Designing a minibinder against a bacterial EVE domain-containing protein

A lone tryptophan sits among the target loops that form our binding site, with an aspartate and a glycine just after it and a pair of glutamates on another loop. The target is a bacterial EVE domain-containing protein.

Here is the target sequence: MAARKKASGRRRTVGKRTAKKATRKPARTGGAWDAVFAPRAPGERRYWLVKSEPEVFSFDDLLHIHNKTTHWDGVRNFAARNFMRDGMKLGDRVFFYHSMSEQPSIVGICEVVREGYPDSSALDPASPVYDSKATKESPMWFMVDLRAVAQFTRPVTLAEIKARKELRNMALLRIGRLSVSPVMAEEWQVITQMANTK

And here is the starting minibinder, 81 residues long: MTYRWVQRGDVIVAFDLDTGEIFLYNRDDDSRALRFPYRREGASLADALLLLFLRIRRSRSPRARAAREARDELLRLARAA

Predicted structure:
């Protein structure tokens, strides 16, 4: 990445929260994965992927939290928000992906245990991630609760995923900045088989 | 209650003083706020920060870099709380 930088090497203020500003990037919604919003067949489960930086919050950290469950808050991308708000349903399965590491990889599986609900961190004016456009009546930003259900004995690396023709259209490979994305059932099967290979 | 935070470029490293939680937000990466899983029993906020700094010591991510650059300010804020 080319750092086009002027002399803006500025430190931001240390302070009590008195500013009510959360920065928001334009989000993309829908598109090639609109089928994940379609009504489901009875008993149909759908599949997803979420990203986390493991030095801050790893799958192992999640395994040691009460009930192995966390809310997935702070997402400010409209497409990712739509997947959580409108796509994910109770019992869906979610790959946990470790980003920003020497070997980015899928390391385990979570389950959706609470469907989309308002992200309270966006509603609090004292929060540094407050969004002044969000209200209780129109929350804008949503989260889900995820519970860890299985850790892979062998992580499936991004390099391995890129090497599989069956996975070439996977959202993980096509949309690099999307931190919550759908996984097609066929892609799920391939990756879980890869995790089981010795 | 109140938050305390330090901002470095697009990254905010913040404490929720009611819960003792530490979170790292990157405005240039609109994924999620990453919450460091601080356990409060017997540990201060400053202790949690020192553990965070150990874990991120070699990370090249923007969140980790900003937190390391702000180390002294963050520790000062945590000890004053």
């Amino acid at each position: 990445m080319a750092a086009r930088k002027k002399a803006s090497g500025r430190r931001r203020t240390v302070g009590k929260r008195t500013a009510k500003k959360a920065t928001r990037k334009p989000a993309r919604t829908g598109g090639a994965w609109d089928a994940v919003f379609a009504p489901r067949a009875p008993g149909e489960r759908r599949y997803w992927l979420v990203k986390s930086e493991p030095e801050v919050f790893s799958f192992d950290d999640l395994l040691h939290i009460h009930n192995k469950t966390t809310h997935w808050d702070g997402v400010r991308n409209f497409a990712a928000r739509n997947f959580m708000r409108d796509g994910m349903k109770l019992g869906d399965r979610v790959f946990f992906y470790h980003s920003m590491s020497e070997q980015p990889s899928i390391v385990g599986i979570c389950e959706v245990v609470r469907e989309g609900y308002p992200d309270s961190s966006a509603l609090d004016p004292a929060s540094p991630v407050y969004d002044s456009k969000a209200t209780k009546e129109s929350p804008m930003w949503f989260m889900v609760d995820l519970r860890a259900v299985a850790q892979f004995t062998r992580p499936v690396t991004l390099a391995e995923i890129k090497a599989r023709k069956e996975l070439r259209n996977m959202a993980l490979l096509r949309i690099g900045r999307l931190s919550v994305s759908p996984v097609m059932a066929e892609e799920w099967q391939v990756i879980t088989q890869m995790a089981n290979t010795k | 209650m109140t938050y305390r935070w330090v901002q470095r470029g697009d990254v905010i490293v913040a404490f929720d003083l009611d819960t003792g939680e530490i979170f790292l937000y990157n405005r240039d990466d609109d994924s999620r706020a990453l919450r460091f899983p601080y356990r409060r029993e017997g540990a201060s906020l400053a202790d949690a920060l020192l553990l965070l700094f150990l874990r991120i010591r070699r990370s090249r991510s923007p969140r980790a870099r900003a937190a390391r650059e702000a180390r002294d300010e963050l520790l000062r804020l945590a000890r004053a709380a």

Every structure and every change in binding that we discuss comes from computation, and none has been measured. Each round makes one replacement in the best binder so far, which we call the baseline.

Round 1. We begin with binder aspartate 30 to asparagine. This loop residue rests against target Arg76 and Asn77 and shares backbone hydrogen bonds with them. The variant is predicted to bind on par with the baseline, so we keep the aspartate. Asparagine preserves those contacts, and binder Tyr38 gains a hydrogen bond to target Asp61. The negative charge at position 30 seems dispensable.

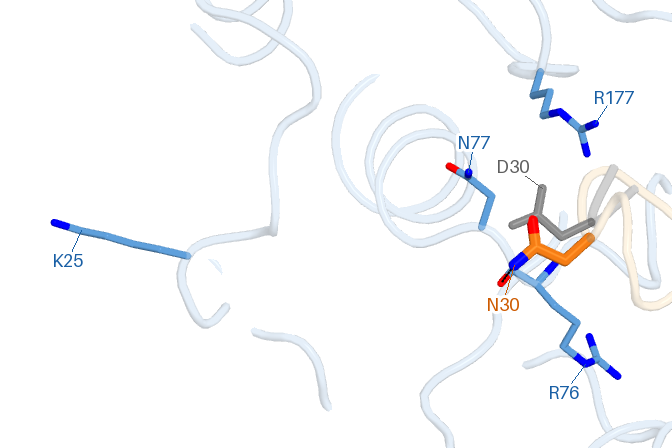
Aspartate 30 to asparagine, with the old side chain in gray, the new one in orange, and target Arg76, Asn77 and Arg177 in blue. Only one of the repeated predictions is pictured each time, with dashes for its possible hydrogen bonds; the discussion ignores those that don't recur across predictions.

Round 2. Next is serine 59 to histidine, in a binder loop that lies against target Glu55. Following this replacement, the complex shows severely impaired predicted binding. The binder cannot be placed reliably, so we have no new contacts to read. Perhaps the ring needs more room than this loop offers.

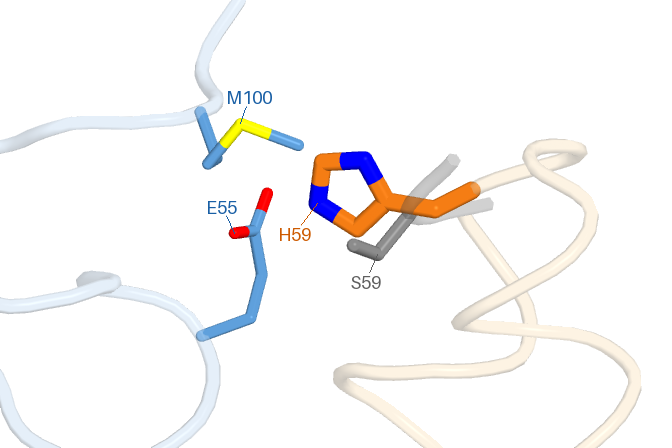
Serine 59 to histidine, overlaid on the baseline pose near target Glu55 and Met100.

Round 3. On the binder's third strand we change tyrosine 25 to tryptophan. The tyrosine leans on target Arg76 and Val129. Swap in tryptophan and the design ends up a stronger binder in the prediction, becoming our baseline. The larger ring keeps both neighbours and hydrogen-bonds to the backbone of target Gly74. Nearby, binder Ala33 pairs backbones with target Asp73, and binder Arg32 and Leu34 reach target Thr70 and Ser52 respectively, though binder Asp30 loses its backbone bond to target Asn77. The indole NH plausibly helps anchor this region.

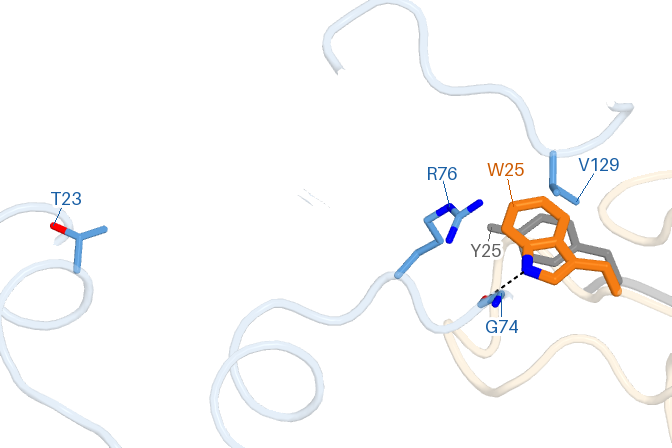
Tyrosine 25 to tryptophan, beside target Gly74, Arg76 and Val129.

Round 4. Now take arginine 35 to tyrosine, where the binder's loop forms a salt bridge with target Asp73. This variant is expected to bind far more weakly than the baseline. No dependable arrangement of the complex emerges. A neutral ring cannot pair charges with a carboxylate, which probably accounts for the loss.

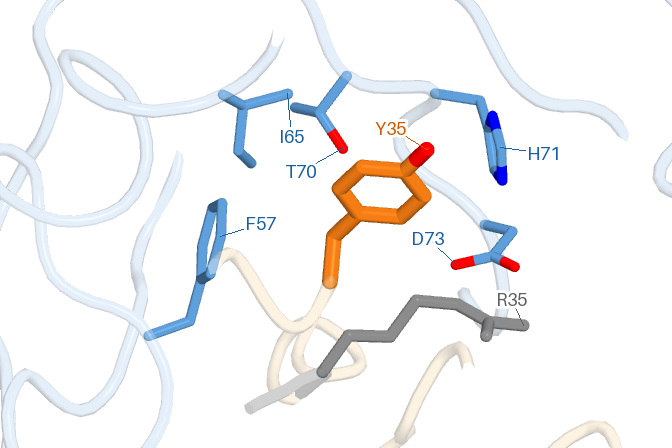
Arginine 35 to tyrosine, with target Thr70, His71 and Asp73.

Round 5. We try aspartate 28 to alanine. This binder loop residue meets target Arg177 through a salt bridge and a backbone hydrogen bond. After the replacement, modelled binding is essentially unchanged, and the baseline stays. Alanine only grazes Arg177, while binder Arg32 lets go of target Thr70 and binder Ser59 of target Glu55. The salt bridge may be worth little, as often happens where water competes for the charges.

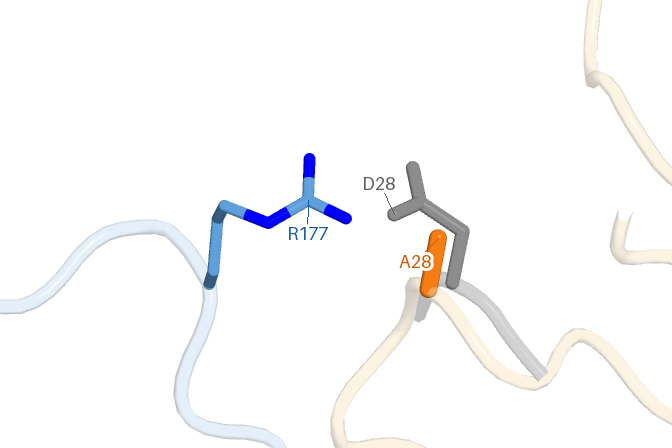
Aspartate 28 to alanine, opposite target Arg177.

Round 6. Consider serine 61 to isoleucine. From its binder loop, the serine hydrogen-bonds to target Glu53 and touches Met100. Put isoleucine there and we end up with a much weaker predicted binder, whose position on the target is uncertain. The likely trouble is that the glutamate loses a hydroxyl partner and faces a bulky hydrocarbon instead.

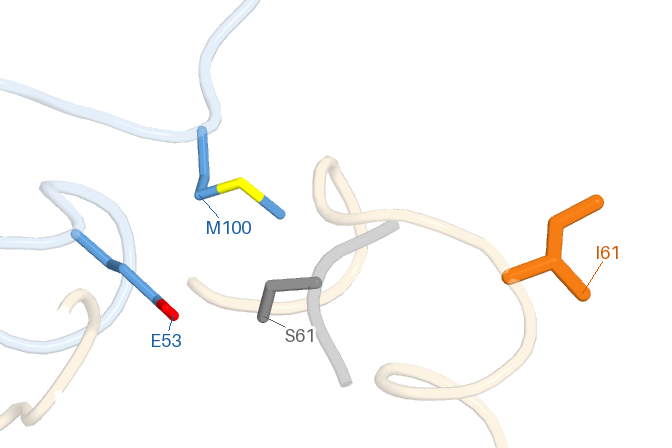
Serine 61 to isoleucine, overlaid on the baseline pose beside target Glu53 and Met100.

Round 7. We turn to binder aspartate 30 to valine. In the current baseline, the aspartate sits against target Asn77. The valine variant is predicted to show far weaker binding, and its contacts cannot be trusted. Since asparagine is tolerated, lost charge is an unlikely explanation. The loop may need a polar group here, or a backbone shape that branched valine resists.

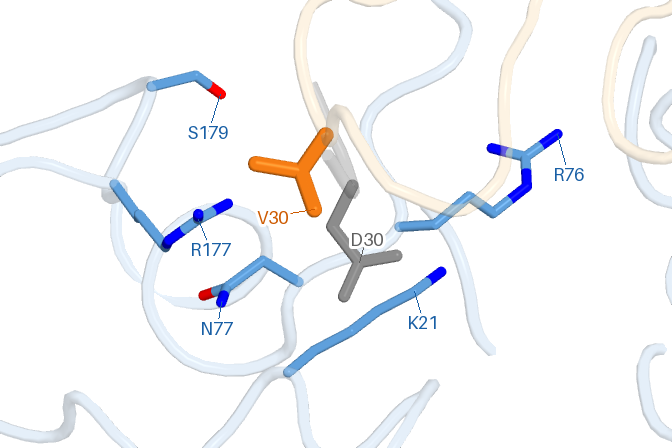
Aspartate 30 to valine, among target Arg76, Asn77, Arg177 and Ser179.

Round 8. Further along that binder loop comes alanine 33 to isoleucine. The alanine's backbone hydrogen-bonds to that of target Asp73. Following this replacement, the complex shows improved computed binding, and we carry it forward. Isoleucine retains the bond and also settles against target Gly74. Glycine leaves its backbone accessible, so a larger nonpolar side chain can probably cover surface that alanine misses.

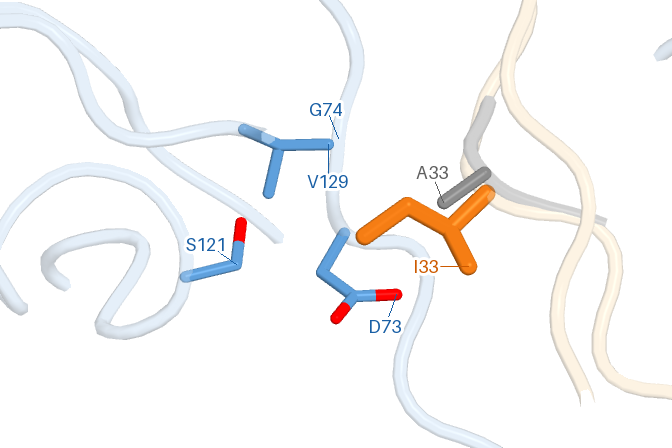
Alanine 33 to isoleucine, with target Asp73, Gly74 and Val129.

Round 9. In the binder's second helix we change arginine 63 to tyrosine. The arginine lies along target Glu53 and forms a salt bridge with it. Swap in tyrosine and predicted binding ends up weaker, so arginine stays. The ring still touches Glu53, but the salt bridge is gone, as is a hydrogen bond from binder Asp30 to target Ser179. Contact alone apparently cannot replace the charge pairing.

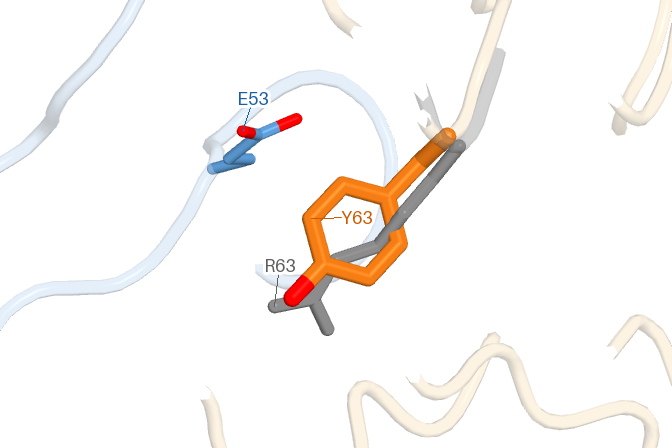
Arginine 63 to tyrosine, next to target Glu53.

Round 10. Now we try binder serine 59 to asparagine, at the loop contact with target Glu55. We expect this variant to bind far more weakly than the baseline, with no well-defined placement. Both histidine and this smaller polar residue fare badly, suggesting that serine's compactness, or the turn it permits, matters here.

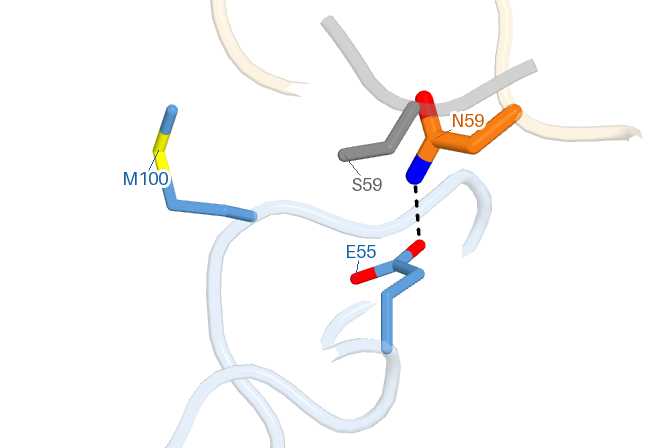
Serine 59 to asparagine, near target Glu55 and Met100.

Round 11. On the binder's first helix, take arginine 55 to asparagine. The arginine hydrogen-bonds to the backbone of target Pro54, Glu55 and Val56, and forms a salt bridge with Asp61. With this replacement, modelled binding is greatly impaired and the complex has no reliable geometry. Asparagine probably lacks both the reach and the charge to tie those groups together.

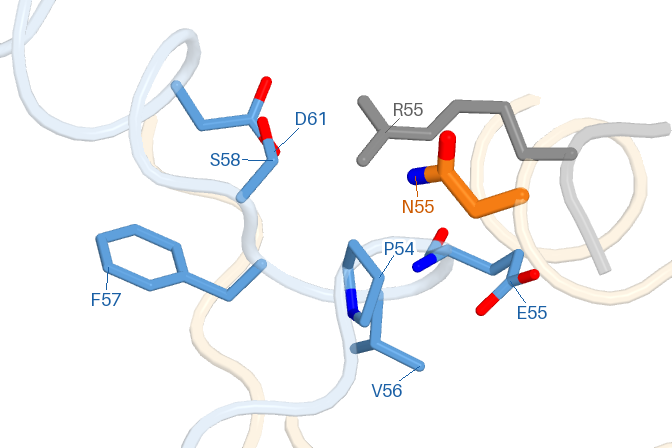
Arginine 55 to asparagine, overlaid on the baseline pose with target Pro54, Glu55, Val56 and Asp61.

Round 12. Next door on that helix is isoleucine 56 to lysine. The isoleucine presses against target Glu55. Bring in lysine and the binder ends up far weaker in the prediction, without a credible fit. Although a positive charge near glutamate sounds attractive, isoleucine may be covering the glutamate's carbon stem or supporting its own helix.

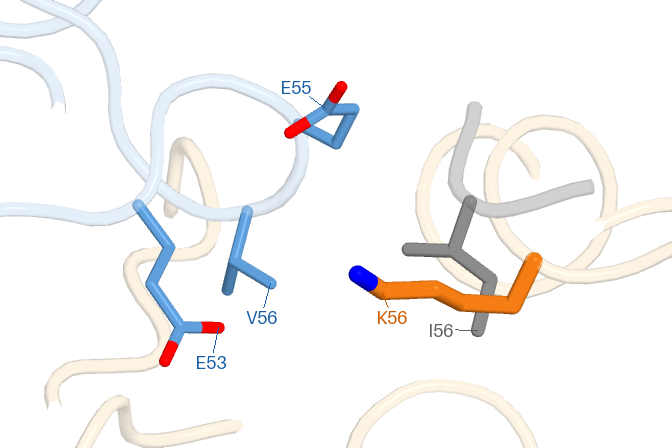
Isoleucine 56 to lysine, overlaid on the baseline pose by target Glu53, Glu55 and Val56.

Round 13. We change binder aspartate 28 to valine, revisiting its salt bridge and backbone hydrogen bond with target Arg177. The variant is expected to bind about as well as the baseline, which we retain. Valine hardly reaches Arg177, while binder Asp30 now rests against that arginine. As with alanine, the charge pair looks optional.

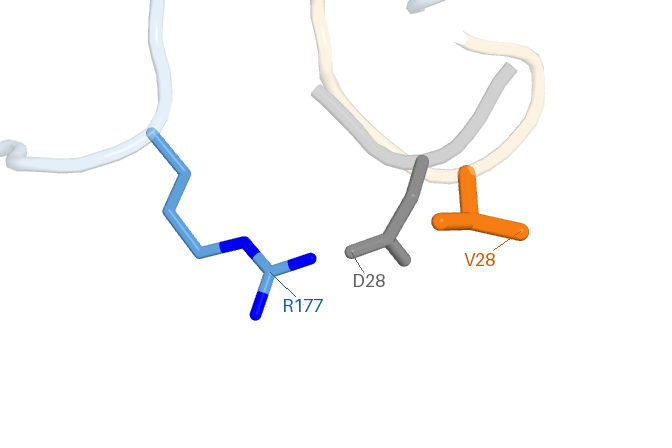
Aspartate 28 to valine, opposite target Arg177.

Round 14. Here is binder isoleucine 56 to arginine, at the helix contact with target Glu55. Following the replacement, the complex shows sharply impaired predicted binding, and its arrangement is unresolved. Taken with lysine, this suggests that a long, charged side chain is a poor substitute for compact nonpolar packing here.

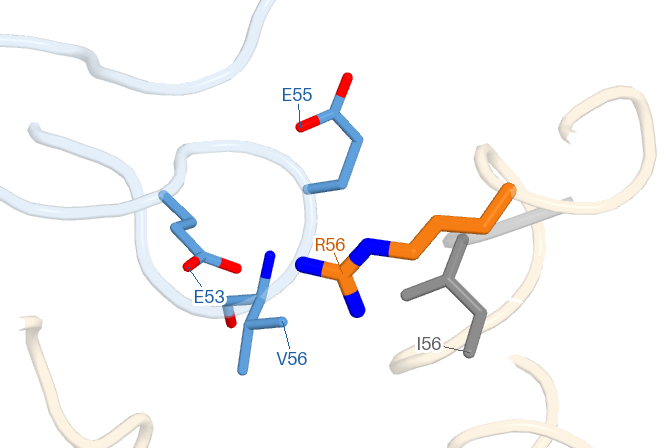
Isoleucine 56 to arginine, overlaid on the baseline pose by target Glu53, Glu55 and Val56.

Round 15. On the binder's third strand we try leucine 24 to tyrosine. Leucine makes a hydrophobic contact with target Val56. Swap in tyrosine and we get a far weaker binder by computation, one with no trustworthy position on the target. The long, rigid ring and its hydroxyl may not fit the space that leucine fills.

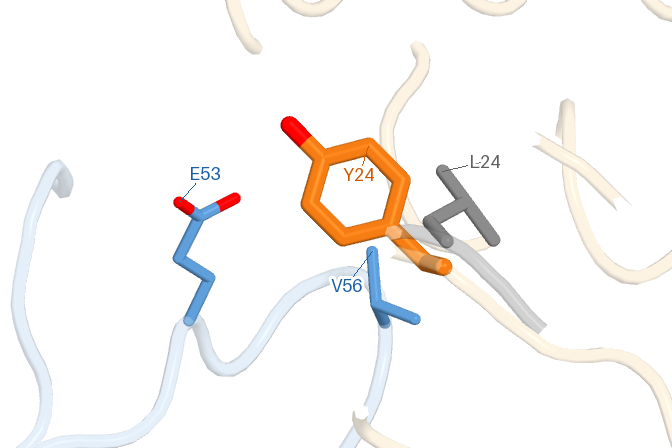
Leucine 24 to tyrosine, overlaid on the baseline pose near target Glu53 and Val56.

Round 16. Consider serine 31 to glycine. This binder loop residue only brushes target Gly74, Val75 and Ser179. The variant is expected to bind more strongly than the baseline, and takes its place. Glycine itself makes just faint contact with target Gly74 and Arg76, but binder Asp30 and Arg32 gain backbone-to-backbone bonds with target Arg76 and Gly74 respectively. Binder Trp25 also closes onto Gly74, while Arg32 gives up a bond to the backbone of target His71. Glycine's flexibility probably lets the two loops align more closely.

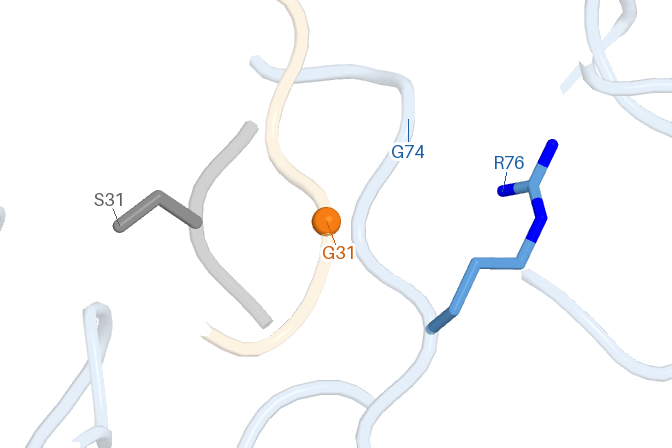
Serine 31 to glycine, with the earlier binder overlaid on the new pose beside target Gly74 and Arg76.

Round 17. We change leucine 34 to phenylalanine, where the binder's loop nestles against target Ser52, Glu53 and Val56. Following this replacement, the complex shows impaired predicted binding, so leucine remains. Phenylalanine touches the same residues, and the contacts do not explain the decline.

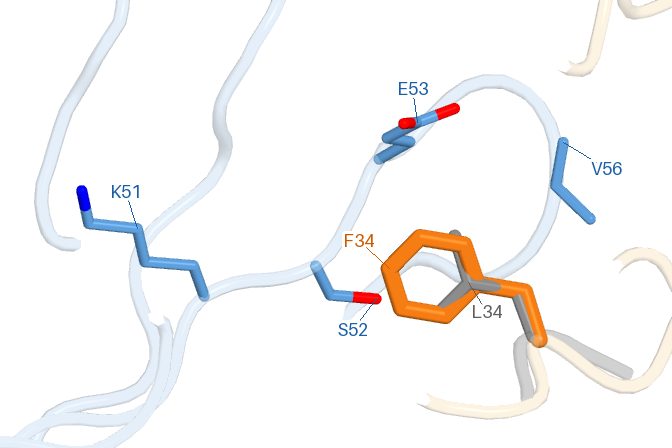
Leucine 34 to phenylalanine, among target Ser52, Glu53 and Val56.

Our best design carries tyrosine 25 to tryptophan, alanine 33 to isoleucine and serine 31 to glycine. It is predicted to bind far better than the starting design, and its interface is modelled with confidence.

Here is its sequence: MTYRWVQRGDVIVAFDLDTGEIFLWNRDDDGRILRFPYRREGASLADALLLLFLRIRRSRSPRARAAREARDELLRLARAA

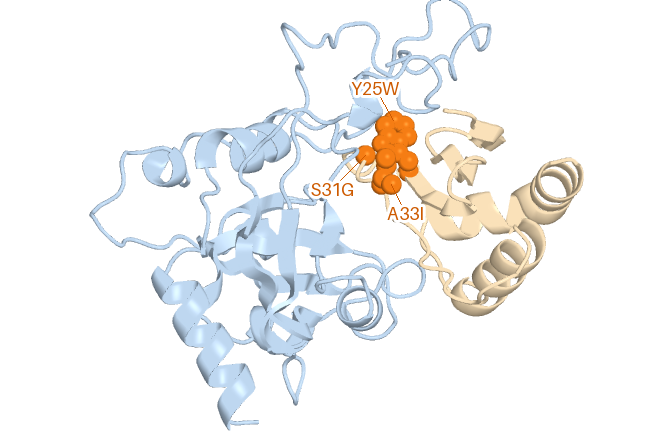
The whole final complex, with the target in pale blue, the binder in pale orange and the side chains that differ from the start as orange spheres.

So what does this target want? Along its loop from Trp72 to Asn77, the predictions favor close backbone pairing, supported by tryptophan at binder position 25, flexible glycine at 31 and nonpolar isoleucine at 33. Binder position 30 accepts aspartate or asparagine but fares badly with valine, whereas position 28 tolerates alanine or valine.

For the target's acidic residues, the predictions favor keeping binder Arg35 against Asp73, binder Arg55 against Asp61 and the nearby backbone, and binder Arg63 against Glu53. They also favor small serines at binder positions 59 and 61, and aliphatic side chains at 24, 34 and 56. The replacements to avoid, on this computed evidence, are those that neutralize these arginines, enlarge these serines, put aromatic rings in place of these leucines, or bring a positive charge to position 56.